# Fitting a nanobody to the helices of a DUF1450 protein

A helical surface that mixes charged and oily side chains poses an awkward chemical problem. Covering its nonpolar groups can pay off, but doing so also strips water from nearby lysines and carboxylates, which then need new partners. That was the problem facing a nanobody (VHH) aimed at a DUF1450 domain-containing protein from Bacillota.

The target sequence: MKKIKVCKRCSNLDVDKIKIYGKELNYKVKVGCIGKCSRSCPELTDKFVGRLDKQFIICDSQEEFLKQMYELK

The starting nanobody: QLQLVESGGGLVQAGGSMRLSCAASGSFDDYVMGWHRQAPGKQRELVAAISSRVIIYDDSVKGRFTISRDNTKNTVYLQMNSLKVEDTAVYYCARLGLGPNGQDYWGQGTQVTVSS

Predicted complex (target, then binder):
């Protein structure tokens, strides 16, 4: 099963939309610490970030992040 | 172009029930429909969402609210039971655009006021 983890504080993503989209795509969705955030990596302040399976994903927009979720096999 | 019209809001006493309706001007068979709410001074939050595959509730309403749909009437419903003062908000119907480049469509909102 595909897994996604996002942080309400750090990801800059609409977490409610991620929960919905993840369920539609058969992801196991977790909300919590993703191991990196804008506090420890300031260059992530304007980025949309999360974990897809074992990979830390960094996108310039939520739409790009949703595309990564859609394309993961 | 897509229009979403909420109805059914109003004033209700705590512990009471209310049913909201959202009529869509077009089909939503392949889309996720959602109810969101926004209380004064707070961010809009998801209450419930429904598609052909999934139903999702926020933890604060689980067991009290039921989302449903009638695709032949292009209508989504939110049955709200055991209402609390904290449920007071403007409730919005939405068709959520999932996937890349998906656009969200929002209704105008309907006020729900729960009095103690």
């Amino acid at each position: 099963m595909k897994k996604i983890k996002v942080c309400k504080r750090c990801s800059n993503l609409d977490v409610d939309k991620i929960k919905i989209y993840g369920k539609e795509l058969n992801y196991k969705v977790k909300v919590g610490c993703i191991g990196k955030c804008s506090r420890s990596c300031p260059e992530l302040t304007d980025k949309f970030v999360g974990r897809l399976d074992k990979q830390f994903i960094i996108c310039d927009s939520q739409e790009e992040f949703l595309k990564q979720m859609y394309e993961l096999k | 172009q897509l229009q979403l019209v909420e109805s059914g809001g109003g004033l209700v006493q705590a512990g009471g029930s209310m049913r909201l309706s959202c009529a869509a001007s077009g089909s939503f068979d392949d889309y996720v429909m959602g109810w969101h709410r926004q209380a004064p001074g707070k961010q809009r939050e998801l209450v419930a969402a429904i598609s052909s595959r999934v139903i999702i509730y926020d933890d604060s309403v689980k067991g009290r609210f039921t989302i449903s749909r009638d695709n032949t009437k292009n209508t989504v419903y939110l049955q709200m039971n055991s209402l609390k003062v904290e449920d007071t908000a403007v409730y919005y119907c939405a068709r959520l655009g999932l996937g890349p480049n998906g656009q969200d469509y929002w209704g105008q909102g309907t006020q729900v006021t729960v009095s103690s």

Nothing was tested at the bench, so every structure and every effect on binding here is a model's prediction. Residues are numbered sequentially along each chain, with no antibody numbering scheme. A script chose the changes and applied them to the template, meaning the best nanobody so far. The first template was the starting sequence, which the calculation could not place reliably on the target.

## 1. Three neighbors in CDR3

Changing leucine 96 to phenylalanine, glycine 97 to serine and leucine 98 to methionine left predicted binding about the same. Neither version of CDR3, the third binding loop, gave the nanobody a dependable position on the target, so there were no contacts to compare. The starting sequence remained the template.

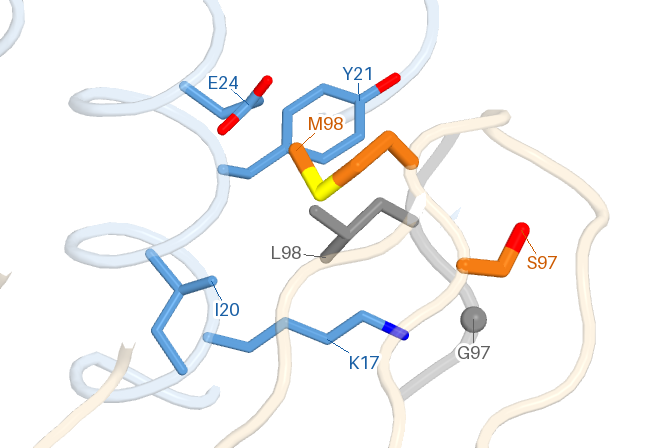
Leucine 98 to methionine and glycine 97 to serine, with old side chains in gray, new ones in orange, and target Lys17, Ile20, Tyr21 and Glu24 in blue. These views use one predicted model apiece and draw its polar contacts as dashes; the text follows the consensus of the predictions, so the two can differ.

## 2. Hydroxyls at positions 54 and 96

Valine 54 to threonine, together with leucine 96 to tyrosine, was predicted to boost binding. A defined complex now emerged. In CDR2, the binder's Thr54 rested against target Lys23 and hydrogen-bonded to target Glu24, while its Tyr96 lay against target Ile20.

Threonine has nearly the shape of valine but replaces a methyl with a hydroxyl, which plausibly suited a spot between a lysine's hydrocarbon stem and a carboxylate. Tyrosine offered a broad ring to the oily isoleucine. The credit could not be divided, and both changes entered the template.

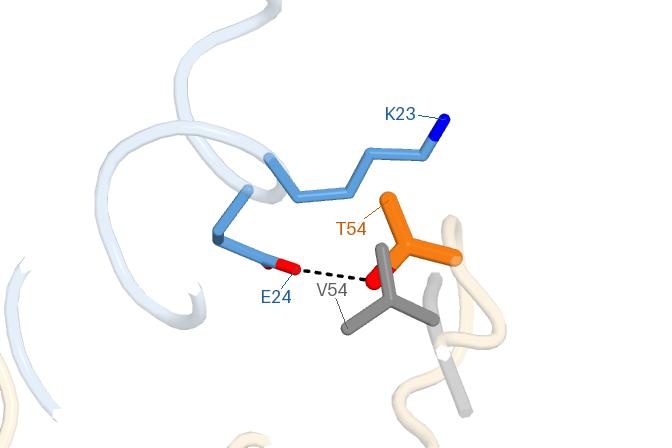
Valine 54 to threonine, beside target Lys23 and Glu24.

## 3. Smaller side chains at 96 and 104

The calculation disfavored tyrosine 96 to valine combined with aspartate 104 to alanine. In the template, Tyr96 had covered target Ile20 and Asp104 had formed a salt bridge with target Lys17. Valine has less reach and alanine has no charge, and either loss might explain why the nanobody no longer settled into a clear position. Neither change was kept.

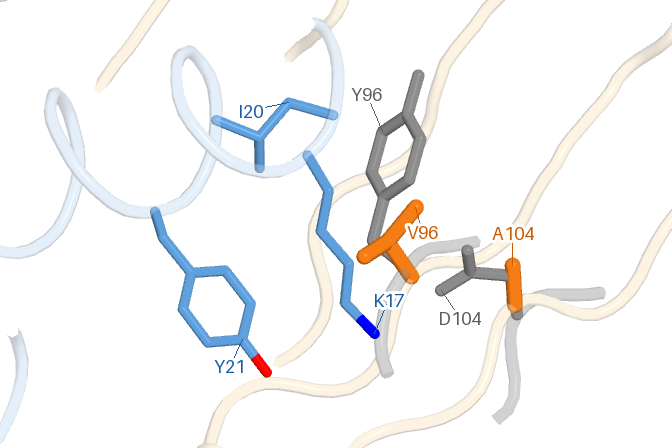
Tyrosine 96 to valine and aspartate 104 to alanine, with target Lys17, Ile20 and Tyr21.

## 4. Glycine at 54, leucine at 96

Threonine 54 to glycine and tyrosine 96 to leucine made a poorer predicted binder. Glycine removed the side chain that had met target Lys23 and Glu24, and leucine took away the ring beside target Ile20. The docking became uncertain again, as it had been before those side chains arrived, and the template stood.

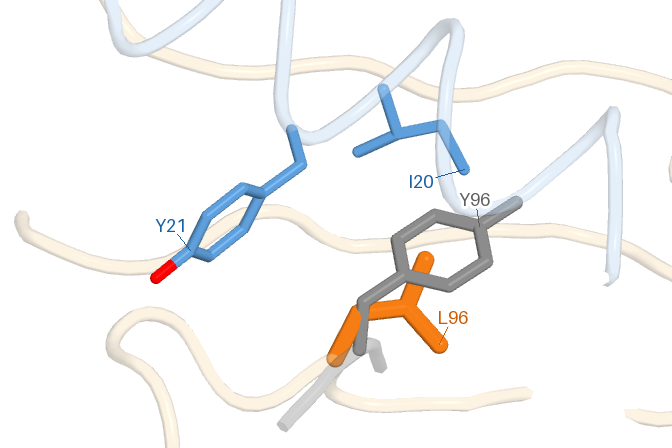
Tyrosine 96 to leucine, near target Ile20 and Tyr21.

## 5. Aspartate at 54, leucine at 97

Pairing threonine 54 to aspartate with glycine 97 to leucine was predicted to weaken binding. No reliable complex formed, so the reasons are inferences. Aspartate would put a negative charge where the binder's threonine had hydrogen-bonded to the negative target Glu24. Leucine would add bulk where the binder's Gly97 backbone had bonded to target Tyr21. The pair was dropped.

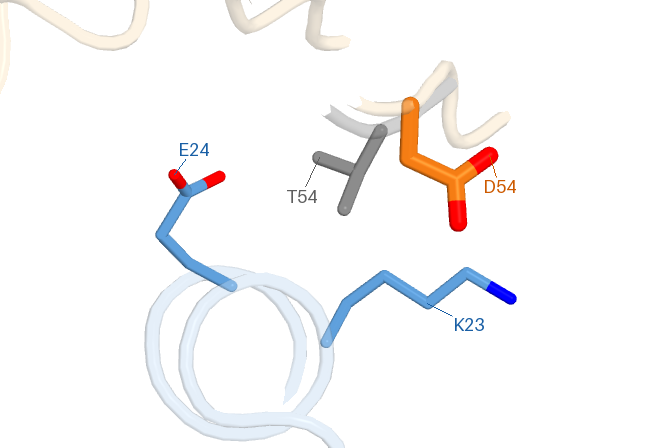
Threonine 54 to aspartate, with target Lys23 and Glu24.

## 6. The glycines at 97 and 99

Glycine 97 to alanine plus glycine 99 to threonine was favored by the calculation. The binder's glycines had made backbone hydrogen bonds to target Tyr21 and Tyr70, respectively. Their replacements only grazed the target, Ala97 at Lys17 and Tyr21, and Thr99 at Tyr21. However, binder Leu98 gained a backbone hydrogen bond to target Tyr21, and binder Asn101 came up against target Glu63.

The loop had traded one set of contacts for another. Replacing glycine also restricts a backbone, which may have lowered the cost of holding the loop in place. This design became the template.

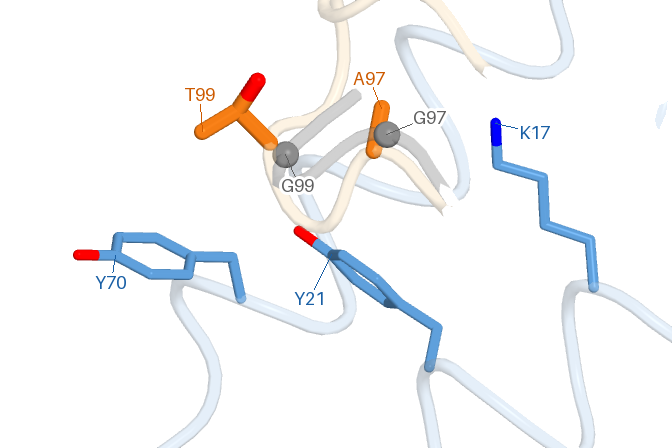
Glycine 99 to threonine and glycine 97 to alanine, with target Lys17, Tyr21 and Tyr70.

## 7. Positions 51 and 55 in CDR2

Serine 51 to glycine and isoleucine 55 to leucine were together predicted to diminish binding. Binder Ser51 had hydrogen-bonded to target Glu24, which glycine hardly reached, and position 55 lost its faint contact with target Lys23.

The neighbors shifted too. Binder Ser52 and the Arg53 backbone picked up hydrogen bonds to target Glu24, and binder Ala49 met target Ile20. But Arg53 lost its salt bridge to that glutamate, binder Leu98 drew away from it, and binder His36 left target Asp16. The new contacts apparently did not repay the losses, and the template was retained.

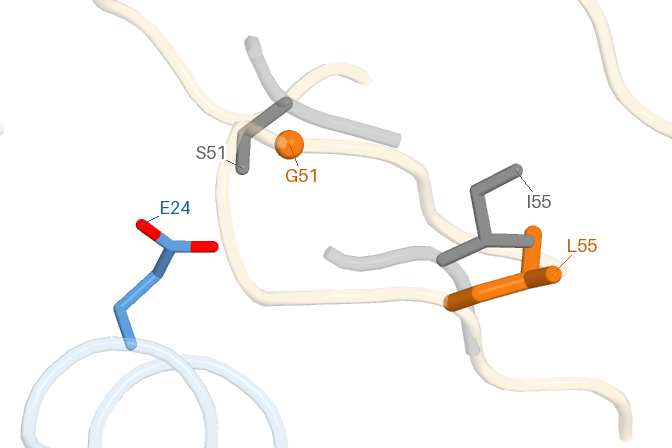
Serine 51 to glycine and isoleucine 55 to leucine, with target Glu24.

## 8. A change in each loop

The combination of valine 32 to alanine, isoleucine 56 to tyrosine and asparagine 101 to threonine was predicted to be advantageous. Binder Val32 had pressed on target Ile20 and Glu24, whereas alanine just brushed Ile20. Binder Ile56 had lain against target Ile20 and Lys23, whereas tyrosine only skimmed Lys19 and Lys23. Position 101 stayed against target Glu63, although binder Pro100 lost touch with that residue.

The gains appeared elsewhere. Binder Ala49 settled onto target Ile20, and binder Tyr96 extended its contact to target Lys17 and Tyr21. Less crowding around Ile20 may have let the helix sit more snugly. All three changes were carried forward.

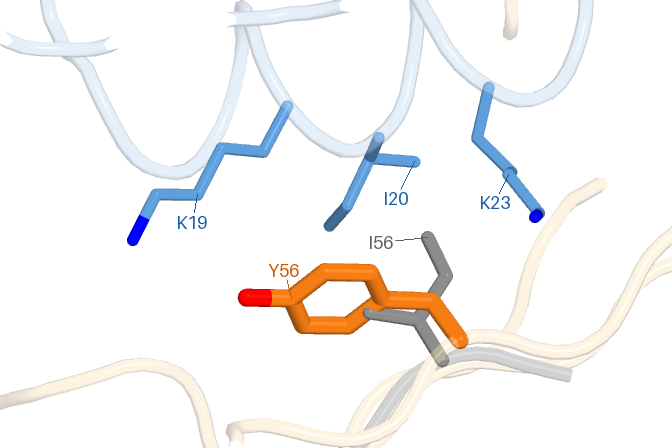
Isoleucine 56 to tyrosine, near target Lys19, Ile20 and Lys23.

## 9. Polar residues at 51, 99 and 104

Serine 51 to asparagine, threonine 99 to valine and aspartate 104 to leucine produced a far poorer predicted binder. In the template, Ser51 hydrogen-bonded to target Glu24, the Thr99 backbone by now bonded to target Tyr21, and Asp104 paired with target Lys17. The new design had no trustworthy placement and was discarded. Leucine cannot form a salt bridge, and asparagine may have been too long for the serine's niche, but neither effect was isolated.

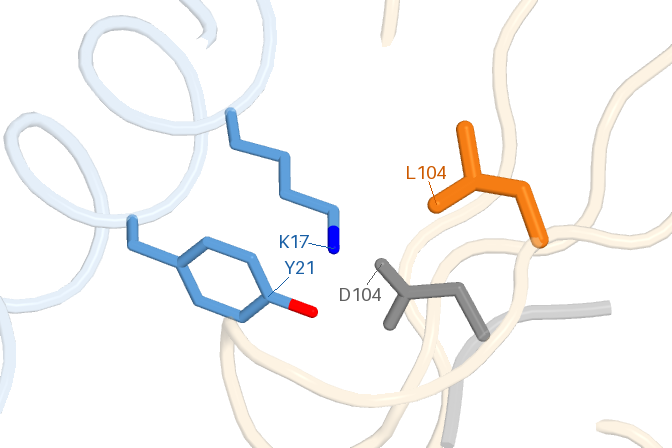
Aspartate 104 to leucine, with target Lys17 and Tyr21.

## 10. Larger side chains at 49, 56 and 97

Changing alanine 49 to isoleucine, tyrosine 56 to tryptophan and alanine 97 to tryptophan was predicted to be severely damaging. Binder Ala49 had already been snug against target Ile20, while Tyr56 lightly touched target Lys19 and Lys23, and Ala97 target Tyr21. With all three enlarged, the calculation found no convincing complex. Crowding is a likely cause, since a light contact need not mean there is room to grow. The template stayed as it was.

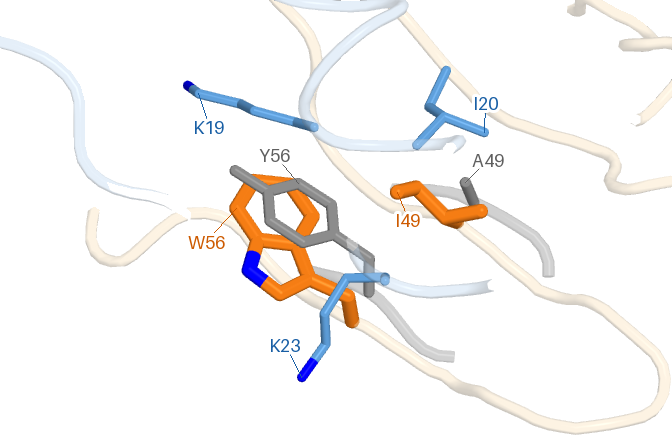
Alanine 49 to isoleucine and tyrosine 56 to tryptophan, with target Lys19, Ile20 and Lys23.

## 11. Glutamines at 51 and 100

The calculation strongly disfavored serine 51 to glutamine with proline 100 to glutamine. Binder Ser51 had bonded to target Glu24, and binder Pro100 had nestled among target Leu66, Lys67 and Tyr70. Long, flexible glutamine probably mimicked neither a short hydroxyl nor a rigid, nonpolar ring. The binding mode became unclear, and the design was set aside.

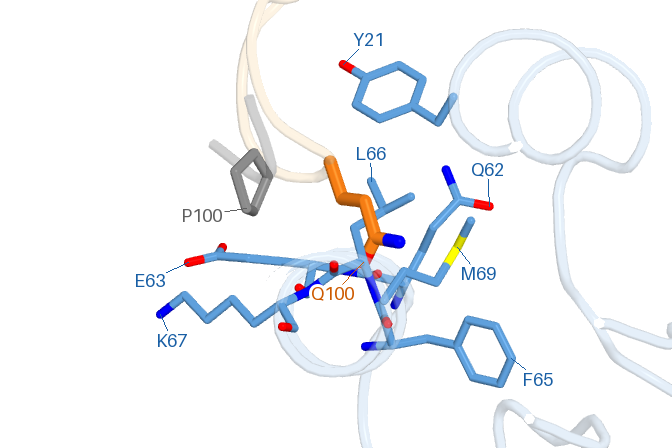
Proline 100 to glutamine, laid onto the template's pose, with target residues including Tyr21, Glu63, Leu66 and Lys67.

## 12. Histidine at 54, aspartate at 56

Threonine 54 to histidine, alongside tyrosine 56 to aspartate, was predicted to weaken binding. Binder His54 hydrogen-bonded to the backbone of target Lys23 and leaned on Glu24, but lacked threonine's hydrogen bond to that glutamate. Binder Asp56 turned a glancing contact with target Lys23 into a salt bridge.

Meanwhile, binder Leu46 lost target Lys19, and binder Tyr96 lost target Lys17 and Tyr21. An exposed salt bridge competes with water and may have been worth less than the contacts given up. The template was unchanged.

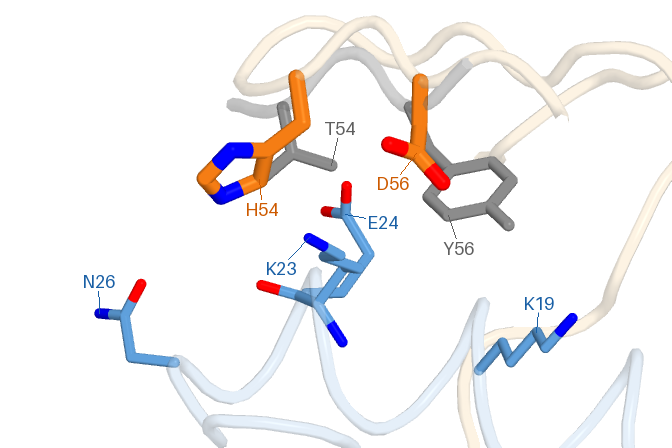
Threonine 54 to histidine and tyrosine 56 to aspartate, with target Lys19, Lys23, Glu24 and Asn26.

## 13. Three threonines

With threonine 54 to valine, threonine 99 to valine and threonine 101 to glutamine, the nanobody was a poorer predicted binder. Its Val99 kept the backbone bond to target Tyr21 and added one to Tyr70, and its Gln101 still met target Glu63. The visible loss was at binder Val54, which stayed against target Lys23 but could not hydrogen-bond to Glu24. That suggested a role for the hydroxyl without proving it, and the template kept its threonines.

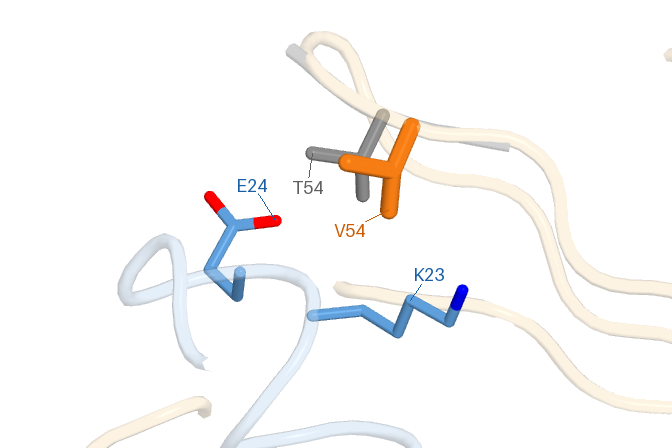
Threonine 54 to valine, beside target Lys23 and Glu24.

## 14. Positions 33, 52 and 99

Methionine 33 to threonine, serine 52 to aspartate and threonine 99 to glycine were predicted to diminish binding sharply. Binder positions 33 and 52 had no lasting target contact before or after. Gly99 lost the backbone bond to target Tyr21, neighboring Leu98 lost both its bond and its packing there, and binder Leu46 parted from target Lys19. Glycine may have loosened the loop, though replacing the methionine could also have disturbed the nanobody's interior. The design was not adopted.

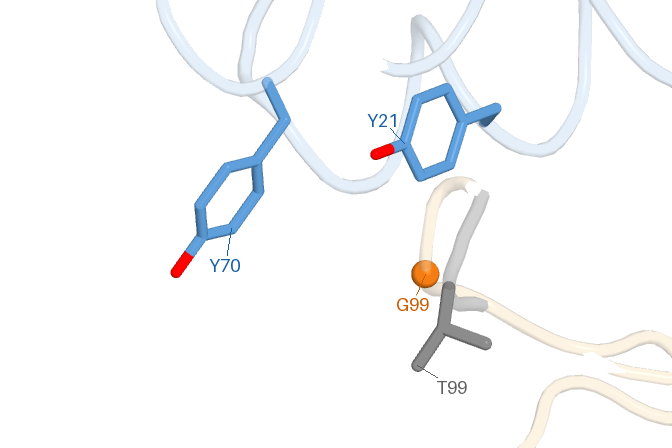
Threonine 99 to glycine, with target Tyr21 and Tyr70.

## 15. Positions 28, 29 and 52

Phenylalanine 28 to leucine, aspartate 29 to serine and serine 52 to aspartate were predicted to strengthen binding. None of these binder positions touched the target consistently in either design, so the contacts did not explain the gain. The result did suggest that Asp52 alone had not caused the drop in design 14. All three changes joined the template.

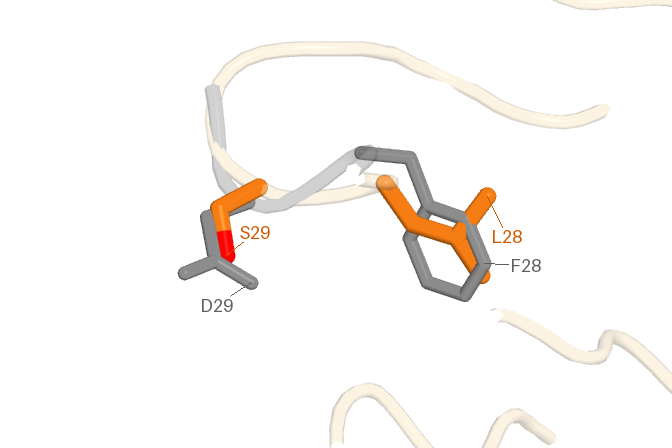
Phenylalanine 28 to leucine and aspartate 29 to serine, with no target residue close enough to be drawn.

## 16. Isoleucine at 98, tyrosine at 100

Leucine 98 to isoleucine with proline 100 to tyrosine was heavily disfavored by the calculation. Binder Leu98 had made backbone hydrogen bonds to target Tyr21 and Tyr70 while lying against Tyr21 and Glu24. Isoleucine kept only the Glu24 contact. Binder Tyr100 still met target Leu66, Lys67 and Tyr70, and binder Ala97 gained a backbone bond to target Tyr21. Isoleucine's branch near the backbone, the loss of proline's rigidity, or both may have reshaped the loop. Neither change was retained.

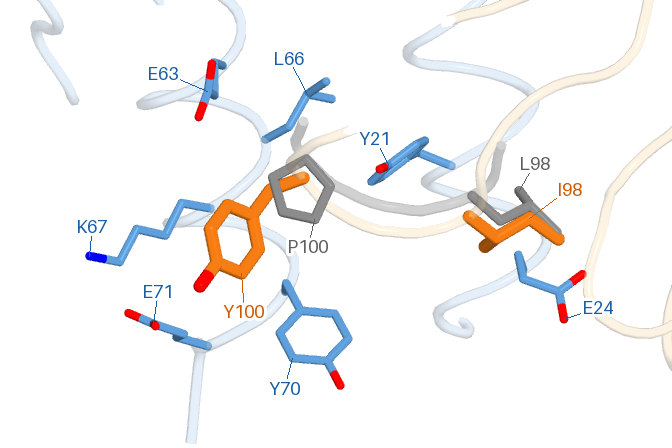
Proline 100 to tyrosine and leucine 98 to isoleucine, with target residues including Tyr21, Glu24, Leu66, Lys67 and Tyr70.

## What this target wants

Design 15 was the best overall, combining its own changes with those of designs 2, 6 and 8. It was a far better predicted binder than the start, although its interface was modelled with only moderate confidence.

Its sequence: QLQLVESGGGLVQAGGSMRLSCAASGSLSDYAMGWHRQAPGKQRELVAAISDRTIYYDDSVKGRFTISRDNTKNTVYLQMNSLKVEDTAVYYCARYALTPTGQDYWGQGTQVTVSS

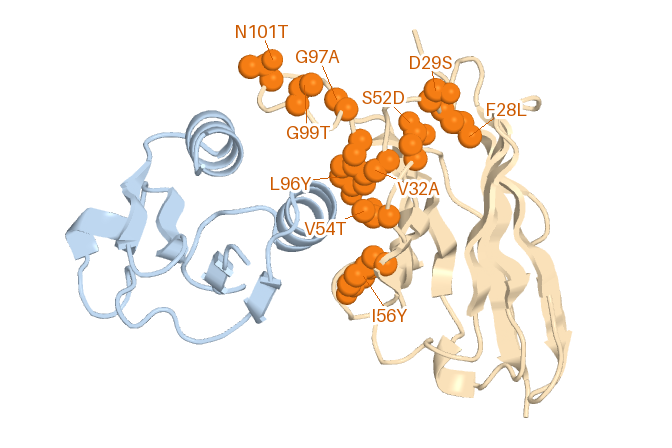
The whole final complex, with the target in pale blue, the binder in pale orange and side chains that differ from the start as orange spheres.

The predictions favored a close, uncrowded cover over target Ile20, supplied by the binder's aromatic Tyr96, small Ala49 and framework Leu46, with Leu46 and His36 also resting on target Asp16. They also favored partners for the nearby charges. Target Glu24 took short hydroxyl side chains at binder positions 51 and 54 and a positive charge from Arg53, while target Lys17 paired with the binder's acidic Asp104.

In CDR3, the preferred design had alanine and threonine in place of glycine at 97 and 99, with leucine between them, and presented its backbone to target Tyr21 and Tyr70. The binder's compact Pro100 fitted against target Leu66, Lys67 and Tyr70, and its Thr101 against target Glu63.

Because changes always came in groups, the warnings are inferences. The predictions argued against bulk at binder positions 49 and 97, against giving up the hydroxyls at 51 and 54, the ring at 96 or the charge at 104, and against disturbing the loop from Leu98 to Pro100.